# Reading a minibinder interface, one side chain at a time

A tyrosine stands on a helix of the target, with binder side chains gathered around its ring and a hydrogen bond linking it to the binder's backbone. The target is a Single Cache domain-containing protein from unclassified Acidobacteriota, and the sequence shown may be just one domain of it. Its partner is a helical minibinder of 66 residues.

Target: MAVGALSATTVFAQAAPAATPSPFVFPGDGGVILNFVKADKTADFETVLGKVKEALAKSEKPERKAQAVGWKVFKATDPGPGGAAIYVFIMDPVAKGAEYSVGNILVEAFGAEGQALYKTYSDSYGNPAIGALLHLTQVVDLGK

Starting binder: DSSEDFHAQYLSPSAFEVVADSAVEEGDEDELLALLSVARRSGDEAKIRIARRALRRARRRRARRQ

A model of the two together, with the target as the first chain:
């Protein structure tokens, strides 16, 4: 009698939210993130970026290798809200399907040390944390 | 929401678990409540289970120390 009980129990699944695609996956050709970092936390932020570079370089995952190709970080000379520093992530080219989540990359590479780096990273962000997050499609390459 | 809430909602379940486990080690129940809140707002069932288990563990550890 075990056969019929499982198949007869149709729980109407409540609308569990569909997995929302992470905004850190860029389906087009490029990506830009404007990050607002507390003025007194810029050294911490940059230290963590150094660990992200290390994580990408040591990873054996093709996805991480591809992300390292076009992922650059610039610090603006322009001030952000409340005097926050602005750090711009530029992804060009984007590694399609890859998730540009610093937290996930750090924990993947460093485990428990990655958690400490993640906390340092997230604590360095101002409020608001993000000025823009853009998924880009190239219109033209004016240099080609 | 805070900058921590923004970043936590996009952690993978495995990274989220590492963060929650560290909060248990530190006895940081406020962080665990924040992680649970983020998980509930996102509707991520795996993260909800992780945060609830971690919070129970932290509370048991606190009770044993008292």
């Amino acid at each position: 009698m075990a056969v019929g009980a499982l198949s007869a129990t149709t729980v109407f699944a409540q609308a569990a939210p569909a997995a929302t695609p992470s905004p850190f996956v860029f389906p087009g050709d490029g990506g830009v993130i404007l990050n607002f970092v507390k003025a007194d936390k810029t050294a911490d932020f940059e230290t963590v970026l150094g660990k992200v570079k290390e994580a990408l370089a040591k990873s054996e995952k093709p996805e991480r290798k591809a992300q390292a190709v076009g992922w650059k970080v610039f610090k603006a000379t322009d001030p952000g809200p409340g005097g926050a520093a602005i750090y711009v992530f530029i992804m060009d080219p984007v590694a399609k399907g890859a998730e540009y989540s610093v937290g996930n990359i750090l924990v993947e590479a460093f485990g428990a040390e990655g958690q400490a780096l993640y906390k340092t990273y997230s604590d360095s962000y101002g409020n608001p944390a993000i000025g823009a997050l853009l998924h880009l499609t190239q219109v033209v390459d004016l240099g080609k | 929401d805070s900058s921590e809430d923004f970043h936590a909602q996009y952690l993978s379940p495995s990274a989220f678990e590492v963060v929650a486990d560290s909060a248990v080690e530190e006895g940081d129940e406020d962080e665990l409540l924040a992680l649970l809140s983020v998980a509930r707002r996102s509707g991520d069932e795996a993260k909800i289970r992780i945060a609830r288990r971690a919070l129970r563990r932290a509370r048991r550890r606190r009770a044993r120390r008292q």

Every structure and outcome here is computed, and none is measured.

That tyrosine is the target's Y118. At the start, the binder's first helix lies along it and the target's Y121, S122 and Y125, and also reaches F24 and I130. A short binder loop passes the target's G103 and N104, and the second helix meets V107 and Q115.

Each step alters the working design, meaning the best so far, and is compared with it. Changes always name binder residues.

## S22→L

Q: What happens when S22→L puts a leucine on the second helix?

A: The modelled interaction gets weaker. The binder's S22 rests against the target's Q115 and hydrogen-bonds to it. Leucine is bulkier and has no hydroxyl, so crowding or the lost bond could be responsible. The variant has no reliable placement on the target, which leaves its contacts unknown. Serine stays.

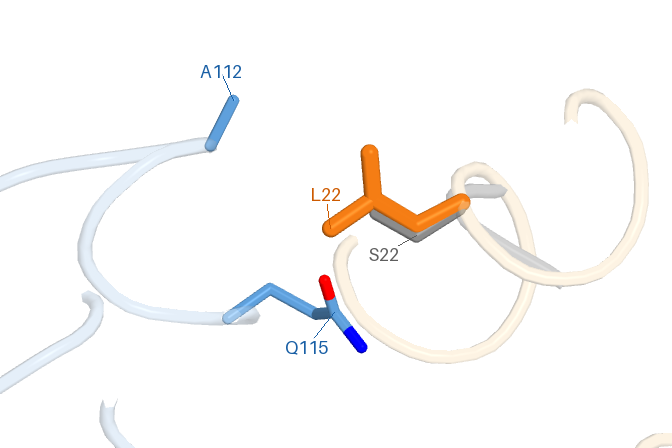
S22→L is laid onto the earlier design's pose near target A112 and Q115, with the old side chain gray, the new one orange and target residues blue. Throughout, dashed lines are the polar contacts of just the one model drawn; the text counts only contacts that most of the models share.

## S12→T

Q: Does S12→T, an extra methyl group in the loop, matter?

A: The modelled interaction is about the same. Threonine keeps the backbone hydrogen bond to the target's N104 and also leans against that residue. Elsewhere, the binder's E4 gains a salt bridge with the target's K119. These additions bring no clear benefit, and the change is not kept.

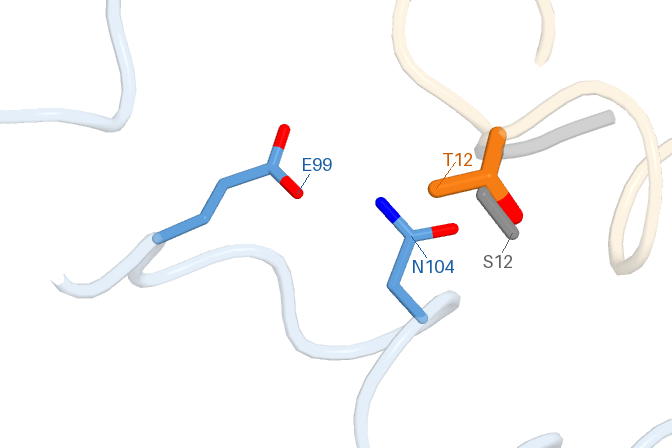
S12→T is shown with target E99 and N104.

## E4→M/L11→K

Q: How does the binder respond to E4→M/L11→K?

A: With this pair, the modelled interaction weakens, and no dependable pose emerges. Methionine removes a negative charge from beside the target's acidic D123, which sounds helpful. Lysine, however, puts a charge where L11 nestles against the target's G103 and Y118, and burying a charge is usually costly. The effects can't be separated here, and both changes are dropped.

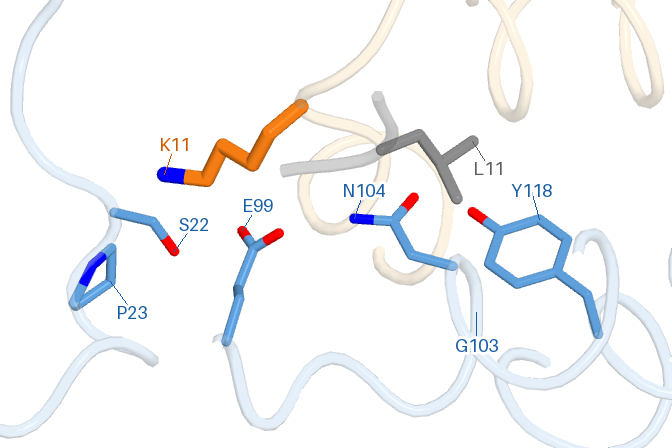
L11→K is overlaid on the earlier pose, near target G103, N104 and Y118.

## A15→F

Q: What does a ring on the second helix do, with A15→F?

A: It makes the modelled interaction weaker. The binder's A15 touches the target's V107 with just a methyl group. Phenylalanine would suit valine chemically, but the bound arrangement becomes uncertain, perhaps because the helices sit too close for a ring. Alanine remains.

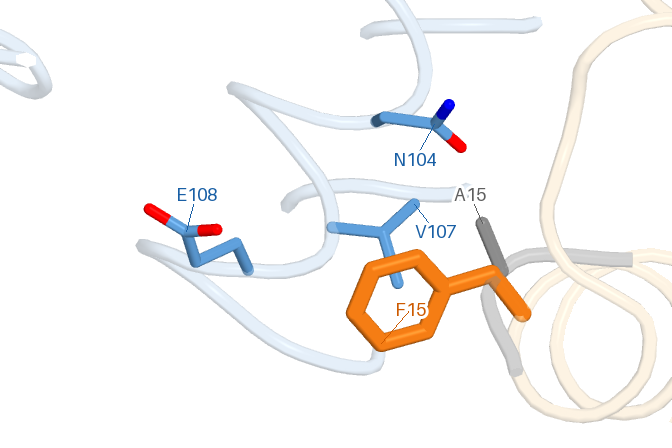
A15→F is shown beside target N104, V107 and E108.

## F6→V

Q: And what about trading a ring for a short branch, with F6→V?

A: The result is a weaker modelled interaction, without a trustworthy pose. F6 lies against the target's F24 and I130, both hydrophobic. Valine is also nonpolar, but it probably can't span that patch, and it is less comfortable in a helix. The working design keeps F6.

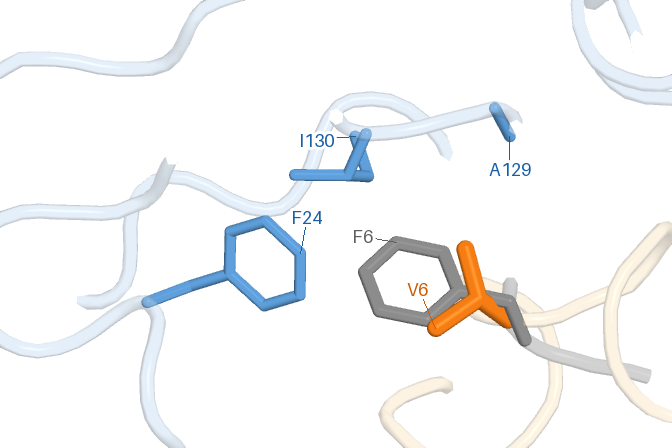
F6→V appears with target F24, A129 and I130.

## H7→W/A15→G

Q: What comes of H7→W/A15→G, which enlarges one side chain and removes another?

A: The modelled interaction loses strength. The binder's H7 sits among the target's Y118, Y121, S122 and Y125, where tryptophan's double ring may be too large. Glycine gives up the methyl that touches the target's V107 and tends to loosen helices. With no credible pose, either change could be the cause. Neither is kept.

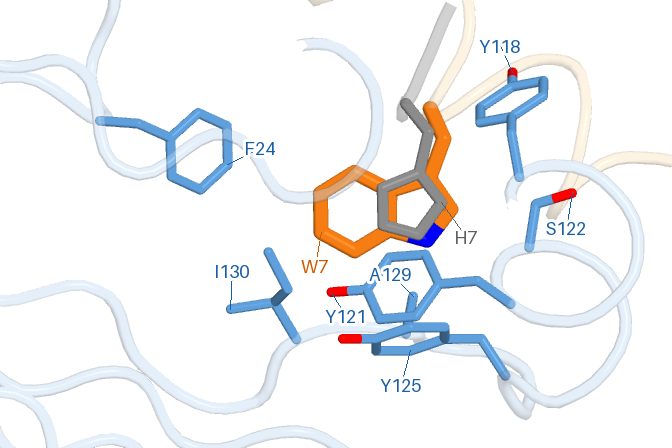
H7→W is shown amid target F24, Y118, Y121, S122 and Y125.

## L11→M

Q: How does L11→M, a swap between similar hydrophobic residues, fare?

A: The modelled interaction gets weaker, and the binder's placement is unclear. Leucine's compact fork fits against the target's G103 and Y118. Methionine is unbranched and more flexible, so it may fill that space less snugly. Leucine stays.

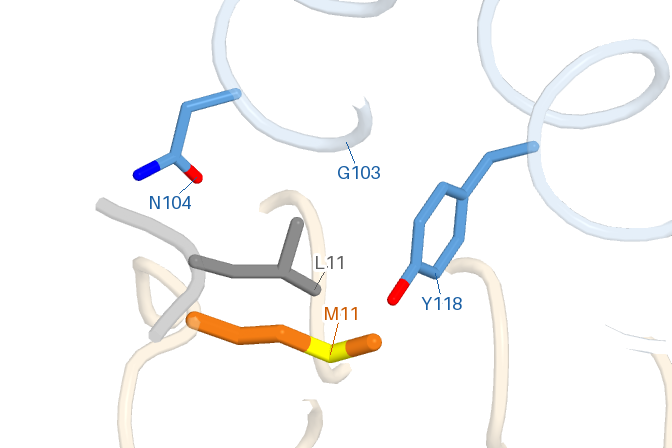
L11→M is drawn with target G103, N104 and Y118.

## L11→Q

Q: What does a polar amide do in the same place, with L11→Q?

A: This too weakens the modelled interaction and leaves the pose unresolved. Glutamine shares methionine's unbranched shape, and its amide needs hydrogen-bond partners that the face of the target's Y118 may not supply. The change is discarded.

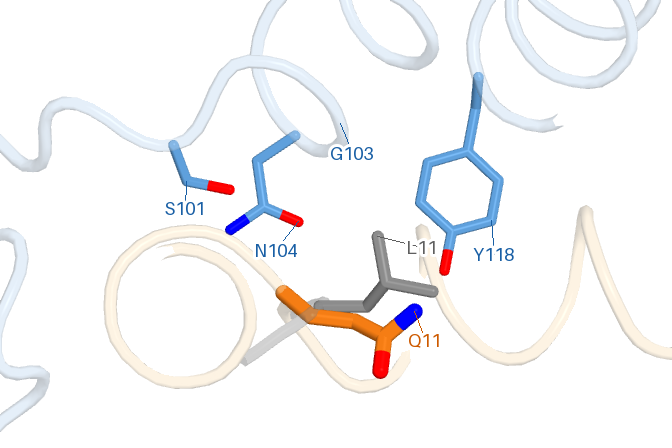
L11→Q is superimposed on the earlier pose, with target S101, G103, N104 and Y118.

## E4→W

Q: E4→W removes a charge near the target's D123, so what follows?

A: A weaker modelled interaction follows, with no convincing pose. Any repulsion from D123 would be gone, but so would the chance of pairing with the target's K119. A large aromatic group may also suit this charged edge poorly. E4 is retained.

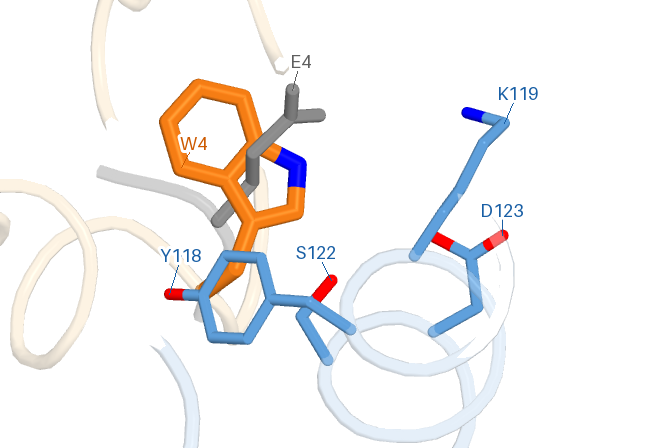
E4→W is shown near target Y118, K119, S122 and D123.

## S3→L/F6→N

Q: What is the effect of S3→L/F6→N on the first helix?

A: The modelled interaction comes out weaker, and the docking is uncertain. Leucine adds bulk where S3 meets the target's Y125, while asparagine offers a small polar group to the target's F24 and I130. Losing F6 is a plausible cause, given the valine result, but leucine may contribute. Both are left behind.

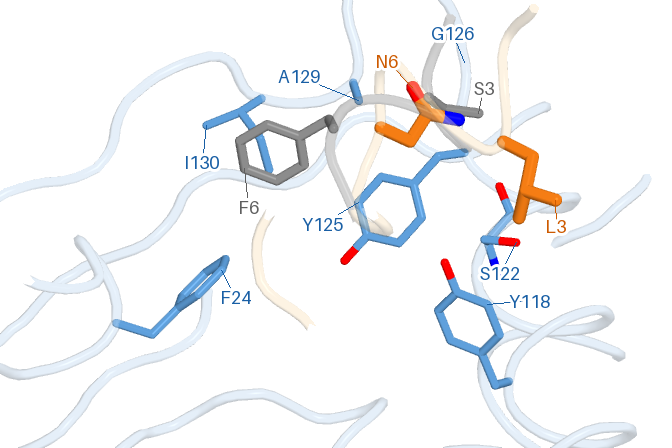
S3→L/F6→N is laid onto the earlier pose, near target F24, Y125, A129 and I130.

## H7→F

Q: What happens when H7→F exchanges one ring for another?

A: The modelled interaction gets much stronger. F7 keeps histidine's contacts with the target's Y118, Y121, S122 and Y125, and now reaches F24 as well. A slightly larger, nonpolar ring probably fills this aromatic hollow better, with no ring nitrogens to strip of water. The salt bridge from binder E4 to target K119 also appears, though it came with no clear gain in the S12→T step. F7 joins the working design.

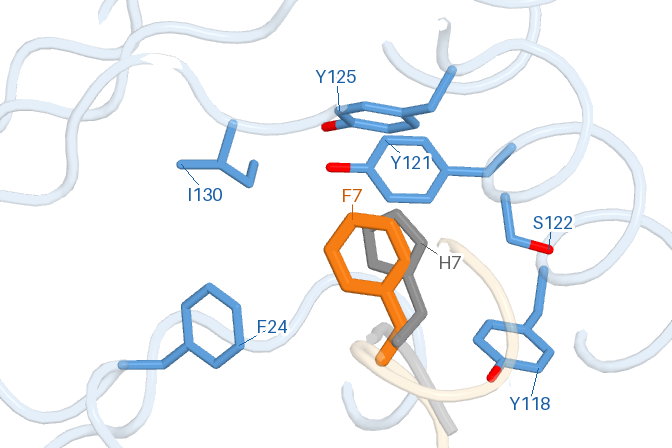
H7→F is shown among target F24, Y118, Y121, S122 and Y125.

## L11→F

Q: With F7 in place, how does L11→F do?

A: The modelled interaction becomes far weaker, and no reliable pose is found. Phenylalanine is hydrophobic, but its rigid, flat ring may not fit between the target's G103 and Y118. Together with the methionine and glutamine results, this suggests that leucine's particular shape matters. L11 stays.

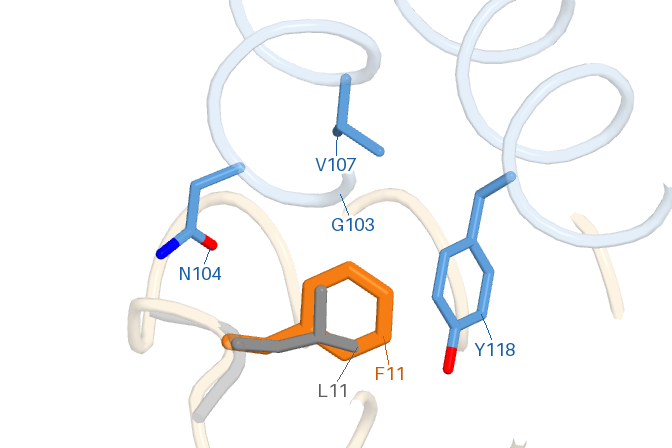
L11→F is drawn beside target G103, N104, V107 and Y118.

## S3→A

Q: What does removing a hydroxyl with S3→A do?

A: It strengthens the modelled interaction. In the working design, S3 only grazes the target's S122, Y125, G126 and A129, whereas A3 settles against Y125. A methyl group likely suits that ring better, and alanine also favors helices. A3 is carried forward.

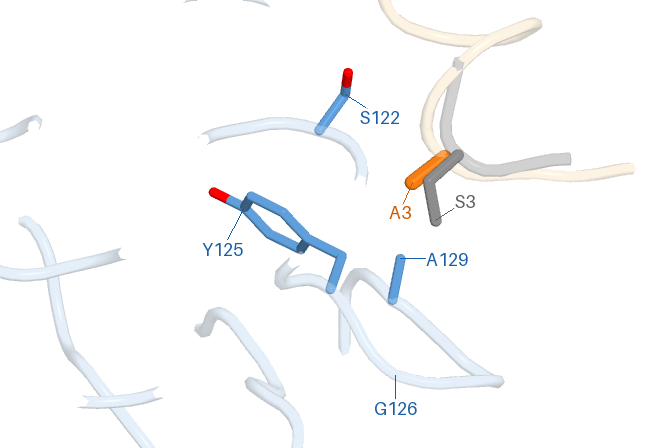
S3→A is shown with target S122, Y125, G126 and A129.

## Y10→P

Q: How does the end of the first helix take Y10→P?

A: The modelled interaction weakens sharply, leaving no dependable pose. Y10 lies along the target's loop at S22, P23 and F24, and its backbone hydrogen-bonds to the target's N104. Proline removes the aromatic surface and lacks a backbone NH, so it may disrupt both the packing and the helix. Tyrosine is kept.

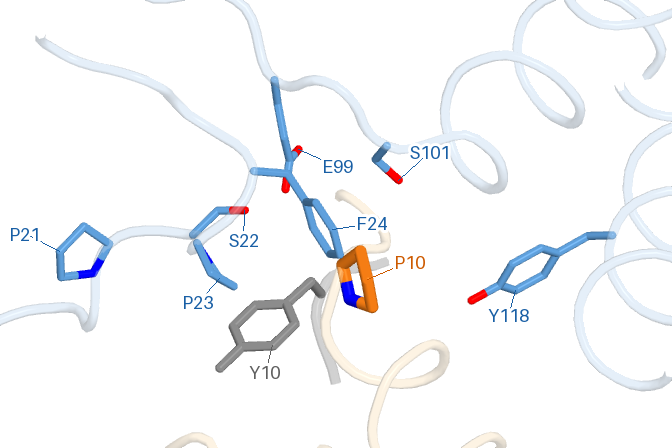
Y10→P appears alongside target P21, S22, P23 and F24.

## D1→Q/A15→T

Q: What results from D1→Q/A15→T?

A: The modelled interaction grows stronger. Position 1 has no lasting contact with the target before or after. T15 keeps alanine's contacts with the target's N104 and V107 and adds a hydrogen bond to N104. The binder's S12 gains its own further bond to N104, and V18 now touches the target's Q115. Threonine's hydroxyl and methyl seem to suit this mixed surface, but the gain belongs to the pair of changes. Both enter the working design.

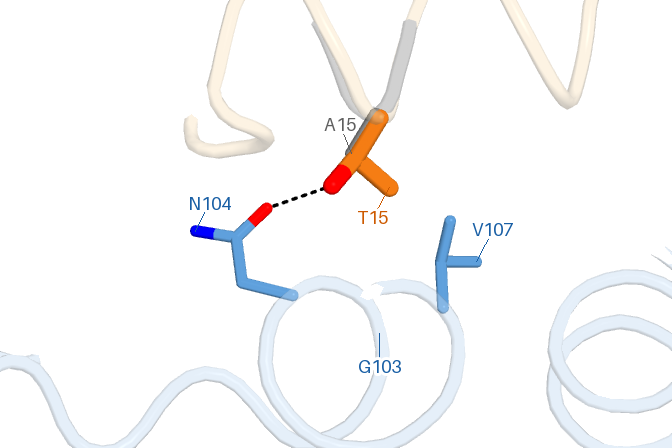
A15→T is shown with target G103, N104 and V107.

## T15→A/S22→A

Q: What happens when T15→A/S22→A strips the hydroxyls from the second helix?

A: The modelled interaction holds roughly level. A15 loses touch with the target's N104 but still meets V107. A22 stays against the target's Q115 without the hydrogen bond. The contacts don't explain why these losses cost so little. The result cautions against crediting T15 alone for the previous gain, and hints that bulk was the trouble with S22→L. The working design is unchanged.

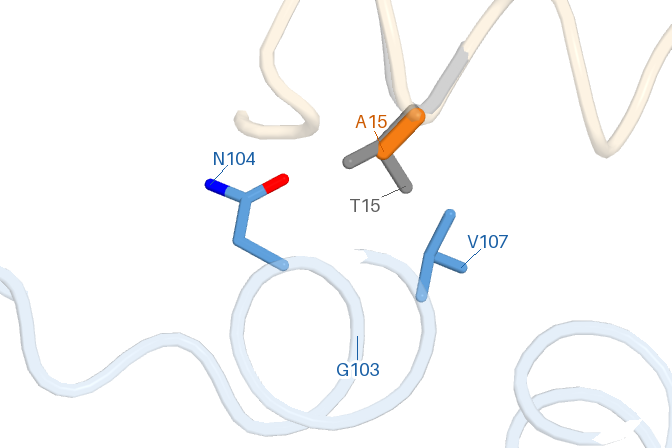
T15→A is drawn next to target G103, N104 and V107.

## The resulting design

The best design carries D1→Q/S3→A/H7→F/A15→T. Its modelled interaction is far stronger than the starting binder's, and its interface is predicted with confidence. In that model, the binder's E31, on the third helix, forms a salt bridge with the target's K119, while E4 sits near D123.

Final binder: QSAEDFFAQYLSPSTFEVVADSAVEEGDEDELLALLSVARRSGDEAKIRIARRALRRARRRRARRQ

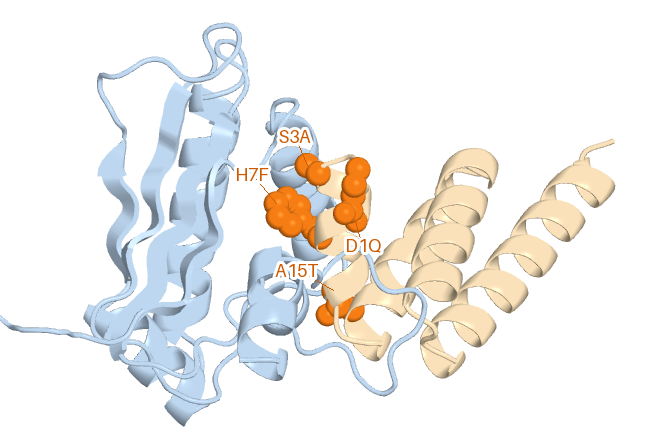
The whole final complex shows the target in pale blue and the binder in pale orange, with side chains that differ from the start as orange spheres.

## What this target wants

The predictions favor a well-fitted hydrophobic core. Phenylalanine at binder position 7, among the target's F24, Y118, Y121 and Y125, brings the largest gain. Around it, they favor F6 against the target's F24 and I130, Y10 along its P23 loop, leucine at 11 against its G103 and Y118, and a small nonpolar residue at 3 against its Y125.

On the second helix, V18 and V19 cover the target's V107, Q115 and Y118, and small side chains are favored at 15 and 22. Hydrogen bonds from those two positions appear optional, at least when removed together.

The predictions argue against bulk at 15 or 22, tryptophan at 4, a smaller residue at 6, proline at 10, and every replacement tried for L11.